# Designing a nanobody against a GFA family protein

The target is a GFA family protein from Alphaproteobacteria.

Target sequence: MKTGGCLCGAVRYELTGEVHDCYHCHCSICRKCQGAVYLTYASVDRSGFHLLTGEDALSTYQTSPALKRRFCSHCGCHVFGEMGDEISVSVGTLDDGADPGGREGRERHIFWESRCGWYEPDDALDKVTEFGS

Starting nanobody, numbered straight along the chain: EVQLVESGGGLVQPGGSLRLSCAASGRTFSKLKMGWFRQAPGKGRELVASITPKGDGTYYPDSVEGRFTISRDNAKRMVYLQMNSLRAEDTAVYYCAAKDLRGVPGERDYWGQGTQVTVSS

Predicted complex (target, then binder):
Amino acid sequence: MKTGGCLCGAVRYELTGEVHDCYHCHCSICRKCQGAVYLTYASVDRSGFHLLTGEDALSTYQTSPALKRRFCSHCGCHVFGEMGDEISVSVGTLDDGADPGGREGRERHIFWESRCGWYEPDDALDKVTEFGS
Amino acid sequence: EVQLVESGGGLVQPGGSLRLSCAASGRTFSKLKMGWFRQAPGKGRELVASITPKGDGTYYPDSVEGRFTISRDNAKRMVYLQMNSLRAEDTAVYYCAAKDLRGVPGERDYWGQGTQVTVSS
């Protein structure tokens, strides 16, 4: 079981489900939503994600018909995204910098074609266009 | 490869019940996240129920919560959707769908052909 939350502590969650995917997204929407070079997400089934406190502090910005992005209205921290029956946790919100899991054989950079041209990760992970089709 | 075949659709009165079945063929059924989607005429497909590979977690959108129940039998390679208190707006083609958790995020990898459910008086 893993726990996490926003910077100010108003939003807290726990993961009881298995993290089944982990990826680094370079798409322009992800970059602009967080003001970052890329964003790292861990995927769990919705049934394995539990919001413990802070429902009233969460705001929503819908970036596509399928994706709702949930962020803390007090501190601005983007905590997770909702896509149907899946939750994408912003891995930086995990307590103590915990390893999200779900990385072996799956961790990769997606939407690589939209990356910032002046910064390229120095790793051996796959770099794929779009979701890696 | 996985093949999915739905059955159990039909015509039912408002307030009635139906049970849809989905038979799966192929290896690894117990490793697939299963779901039911529906598509009304002129609309996109909508997830109405999903169940984890082991069957220990389910998800329903608000539109069907409390009325629909998904279940699975991994030994028989079956997925079921019990639909109670049916309403006219539940009229749609219902699809069984599966996702390999190693597949593309946000997509289903396998789809059945669909079964028609019609709710009318």

Every structure and every effect on binding described here is computed, not measured.

## CDR3 beside the target's M83, E86 and R106

What does G106I do to the nanobody's CDR3 loop? The original glycine only grazes the target's M83 and E86. The mutant comes out behind in the prediction, so the starting design remains the reference, the best design so far. The model finds no reliable binding arrangement for it. Glycine allows backbone shapes that a branched residue like isoleucine resists, and the loop may need one of them.

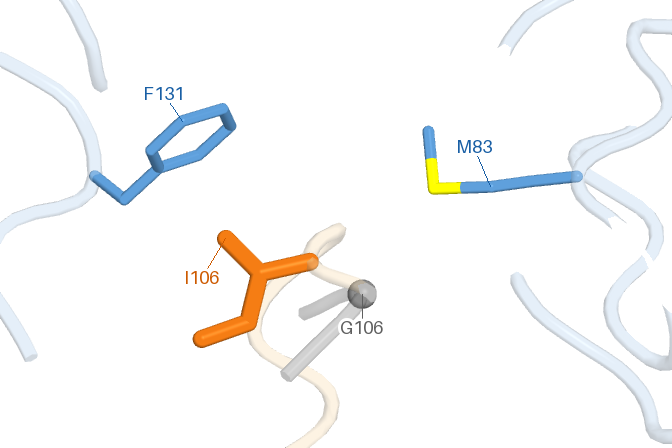
G106I near the target's M83 and F131, with the old residue in gray, the new side chain in orange and target residues in blue. The close-ups each come from a single predicted structure, whose polar contacts are dashed; some don't hold up in repeat predictions, and the text doesn't count them.

How about G106S, which puts a small polar side chain on that same lightly touching glycine? Computed binding goes down, and the position of the nanobody is again uncertain. Serine adds very little volume, so backbone freedom looks a better explanation than bulk alone.

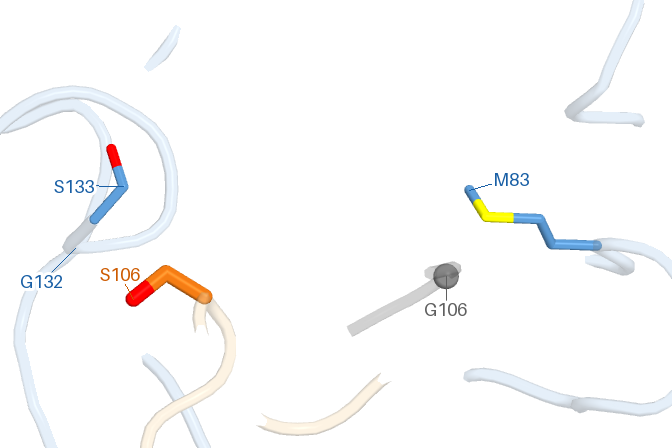
G106S overlaid on the reference pose, with the target's M83, G132 and S133.

What happens with K99Y, at a CDR3 lysine that just reaches the target's E86? This mutant is less likely to bind, by the model. It has no dependable pose from which to read contacts, but the swap removes a positive charge next to an acidic patch, and that attraction may matter even at a distance.

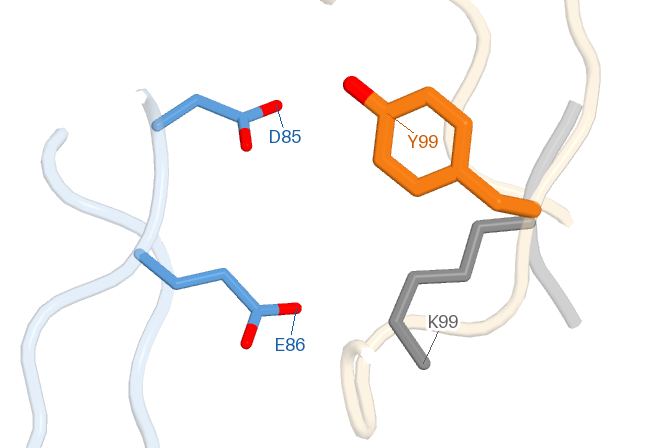
K99Y overlaid on the reference pose, beside the target's D85 and E86.

Does G106N suit the glycine's spot at the edge of the target's M83 and E86? It is inferior by the score, and the model cannot settle on a complex. Asparagine is often the best substitute for glycine in unusual turns, so the loop seems particular about this position.

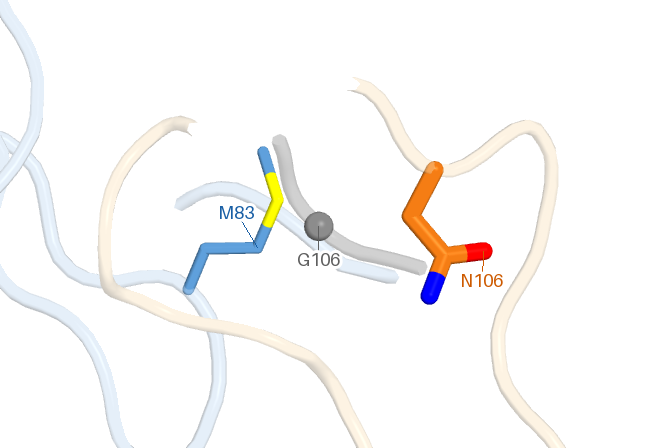
G106N overlaid on the reference pose, next to the target's M83.

What comes of R102Y, where the nanobody's arginine brushes the target's R106? The tyrosine mutant falls behind in the prediction, with no trustworthy placement on the target. The swap takes away a positive charge that faces another, but a broad, stiff ring may be an awkward replacement.

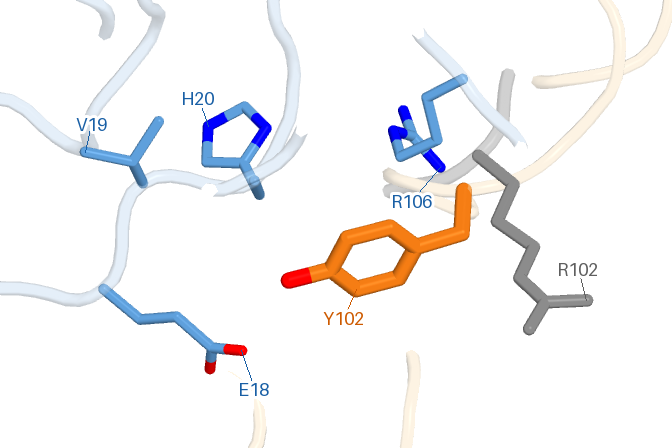
R102Y overlaid on the reference pose, among the target's E18, V19, H20 and R106.

And R102Q, at the same arginine skimming the target's R106? Computed binding goes up, and this mutant becomes the reference. The glutamine rests against the target's R106, turning a marginal contact into a fuller one. It probably helps by removing the repulsion between like charges while keeping a slender, flexible side chain, which tyrosine lacks.

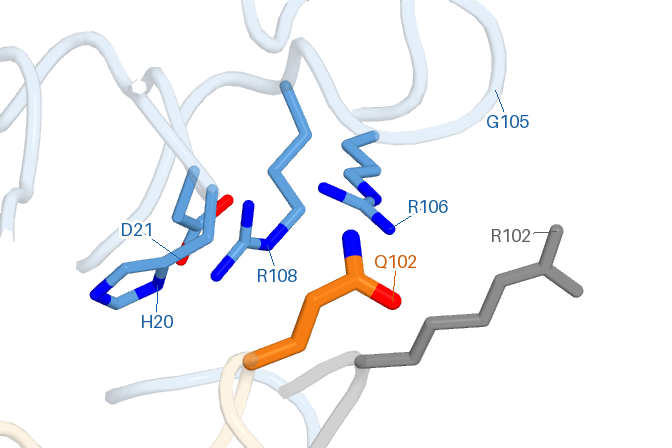
R102Q with the target's H20, D21, G105, R106 and R108.

## CDR2 against the target's D45 and R46

How does Y59R fare, replacing a CDR2 tyrosine that lies against the target's R46 and D85? It lands far behind the reference in the prediction, and no convincing complex emerges. Arginine might look like a partner for D85, but it also brings a long, positive side chain close to the target's R46. Repulsion or poor fit could outweigh the attraction.

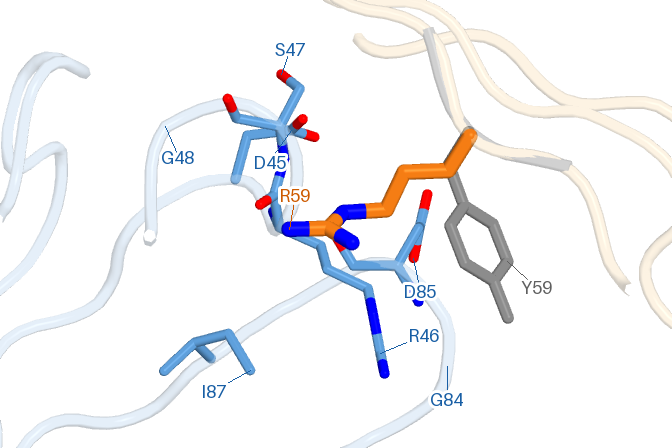
Y59R overlaid on the reference pose, with target residues including D45, R46, S47 and D85.

What is the effect of T52G, which removes a threonine side chain that sits against the target's D45? The mutant is much less likely to bind, by the model, and its docking becomes uncertain. Glycine leaves nothing to cover D45 and loosens the backbone, so the threonine may supply both a contact and some of the shape of CDR2.

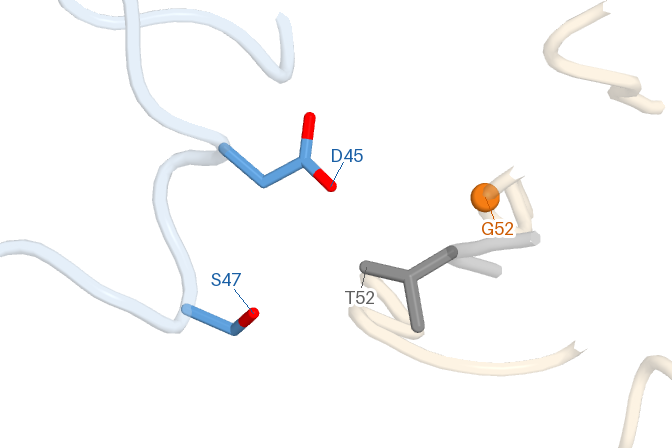
T52G beside the target's D45 and S47.

## CDR3 along the target's E86, F131 and H20

Where does K99H lead, given that in the current reference the lysine forms a salt bridge with the target's E86? Computed binding drops sharply, and the model loses its hold on the pose. Histidine is shorter and mostly uncharged at neutral pH. Together with the tyrosine result, this suggests that the position needs lysine's reach and positive charge.

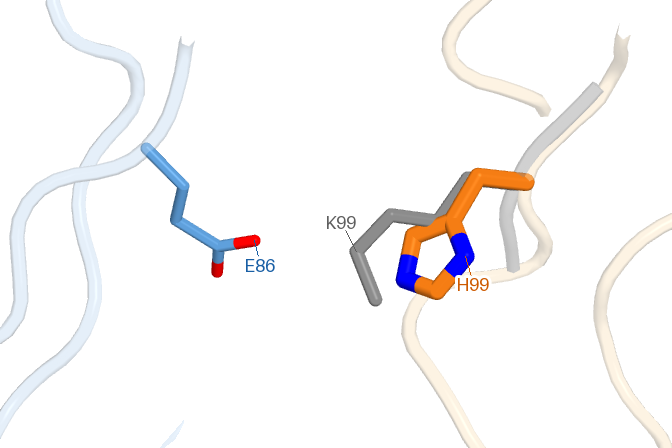
K99H overlaid on the reference pose, facing the target's E86.

What does P105V make of the spot where the nanobody's proline nestles against the target's Y23, M83 and F131? The mutant is far inferior by the score, with no well-defined complex. Valine is similar in size and also hydrophobic, so being greasy is apparently not enough. The proline ring probably fixes the bend of the loop as it fits against these side chains.

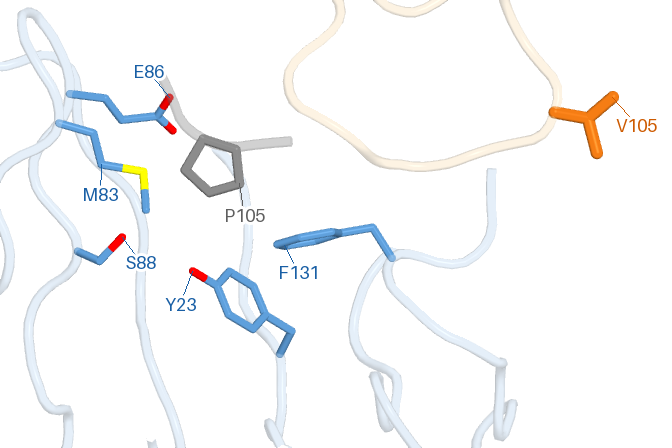
P105V overlaid on the reference pose, with the target's Y23, M83, E86, S88 and F131.

How does the interface respond to L101F, at a leucine that leans on the target's H20? The prediction puts this mutant well behind and offers no firm placement for it. An aromatic ring can stack on histidine in principle, but here the larger, flatter side chain may not fit the space that leucine occupies.

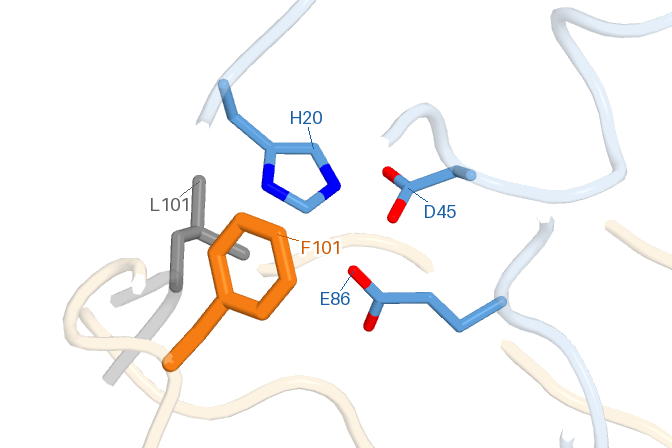
L101F with the target's H20, D45 and E86.

What about Q102T, at the glutamine now resting on the target's R106? Computed binding falls steeply, and the pose is no longer dependable. Threonine is also neutral and polar, but it is short and branches next to the backbone. Taken with the tyrosine mutant, it suggests that losing arginine's charge helps only when the replacement has suitable length and flexibility.

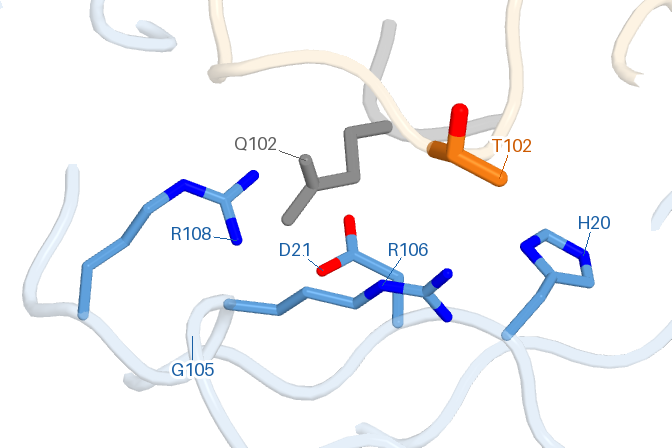
Q102T overlaid on the reference pose, near the target's H20, D21, G105, R106 and R108.

## The base of CDR3 and the target's D85

What follows from R108Y, which exchanges a nanobody arginine that makes a salt bridge with the target's D85? This mutant comes out far ahead in the prediction and takes over as the reference, keeping Q102. The tyrosine hydrogen-bonds to D85 and also lies against it. A likely reason is that the ring gives a firmer, broader contact than a mobile arginine while still satisfying the carboxylate. The nanobody's K33 already pairs with D85, so a further positive charge may add little.

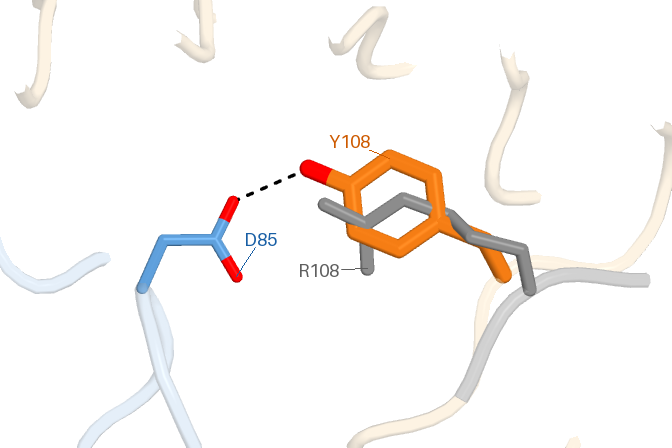
R108Y next to the target's D85.

Does D109N matter, when this nanobody aspartate has no lasting contact with the target? The mutant is inferior by the score, so the aspartate stays. Asparagine makes no lasting contact either, and the interface does not explain the result. An indirect effect on the shape of CDR3 is one possibility.

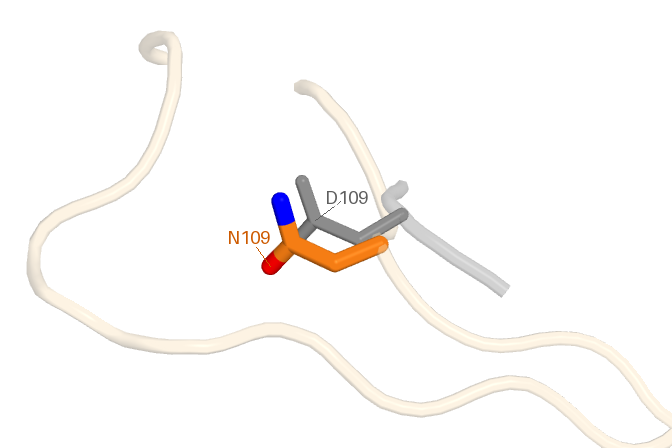
D109N, with no target residue close enough to be drawn.

## The CDR3 turn and CDR2 on either side of the target's D85

What does G106P bring to a reference in which the glycine's backbone hydrogen-bonds to the target's E86? Computed binding goes down. A complex is still modelled, but the proline meets the target's D21, the backbone bond to E86 is gone and other contacts shift.

The nanobody's K33 gains a salt bridge with E86, while its G103 backbone and V104 side chain engage the target's R106. Meanwhile the nanobody's Q102, V104 and P105 lose their respective contacts with the target's R106, F131 and Y23. Proline restricts the backbone and has no amide hydrogen to donate, so it probably forces the loop into a less favorable arrangement.

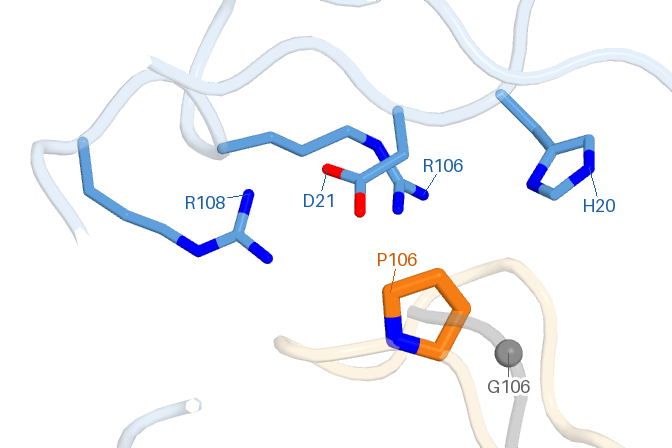
G106P with the previous nanobody overlaid on the new pose, near the target's H20, D21, R106 and R108.

How does Y59N play out, at the CDR2 tyrosine lying across the target's R46 and D85? The mutant is more likely to bind, by the model, and becomes the reference, with Q102 and Y108 retained. Asparagine hydrogen-bonds to the target's D45 and to the backbone of its S47, and still sits against D85. The contact with R46 goes, and the nanobody's S50 no longer presses on D85. A short, neutral amide seems to match these polar groups better than either a bulky ring or a long, charged arginine.

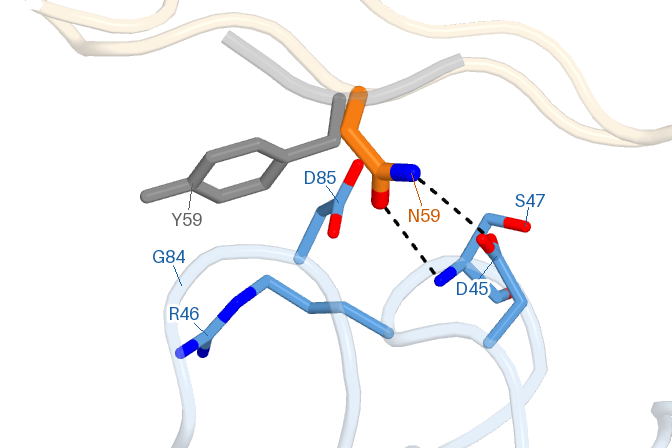
Y59N with the target's D45, R46, S47, G84 and D85.

What is the result of G106Y, with the glycine in this reference only skirting the target's M83 and E86? The mutant comes out behind in the prediction, and glycine stays. The tyrosine does find room: it lies against the target's L67, M83 and E86, hydrogen-bonds to S88 and makes a backbone hydrogen bond to E86. However, the nanobody's P105 loses its contact with M83. The added contacts may not pay for disturbing the loop, which fits the idea that glycine's backbone freedom is what every replacement here gives up.

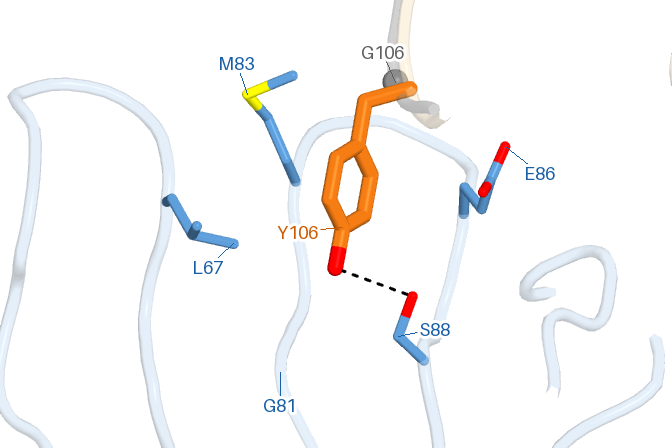
G106Y among the target's L67, G81, M83, E86 and S88.

## What this target wants from a binder

The best design carries R102Q, R108Y and Y59N. It is far superior to the starting nanobody by the score, though its interface is predicted with only moderate confidence.

Its sequence: EVQLVESGGGLVQPGGSLRLSCAASGRTFSKLKMGWFRQAPGKGRELVASITPKGDGTNYPDSVEGRFTISRDNAKRMVYLQMNSLRAEDTAVYYCAAKDLQGVPGEYDYWGQGTQVTVSS

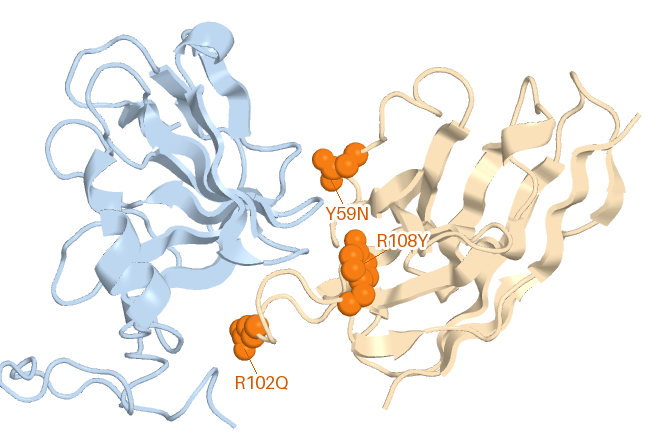
The whole final complex, with the target in pale blue, the nanobody in pale orange and the side chains that differ from the start as orange spheres.

The predictions favor a binder that meets the target's acidic D45, D85 and E86 with a mix of lysines and neutral hydrogen-bonding groups. The nanobody's K33 forms salt bridges with D45 and D85, and its K99 pairs with E86. Around D85, the model prefers tyrosine at nanobody position 108 and a short amide at 59, which also reaches the target's D45 and S47. The nanobody's T52 covers D45, while its L47 and S50 complete the setting for D85. K33, L47 and S50 were never swapped, so their roles rest on modelled contacts alone.

Along CDR3, the predictions favor precise shapes: leucine at 101 against the target's H20, a neutral, flexible glutamine at 102 against its R106, and proline at 105 against its Y23, M83 and F131, with the nanobody's V104 also touching F131. Glycine at 106 and aspartate at 109 are worth keeping despite making little or no contact.

By the model, the things to avoid are arginine facing the target's R46 or R106, aromatic rings at nanobody positions 99, 101 and 102, stripping the side chain from 52, and branched substitutes such as threonine at 102 or valine at 105. Extra contacts are no guarantee of better predicted binding when they come at the expense of the CDR3 turn.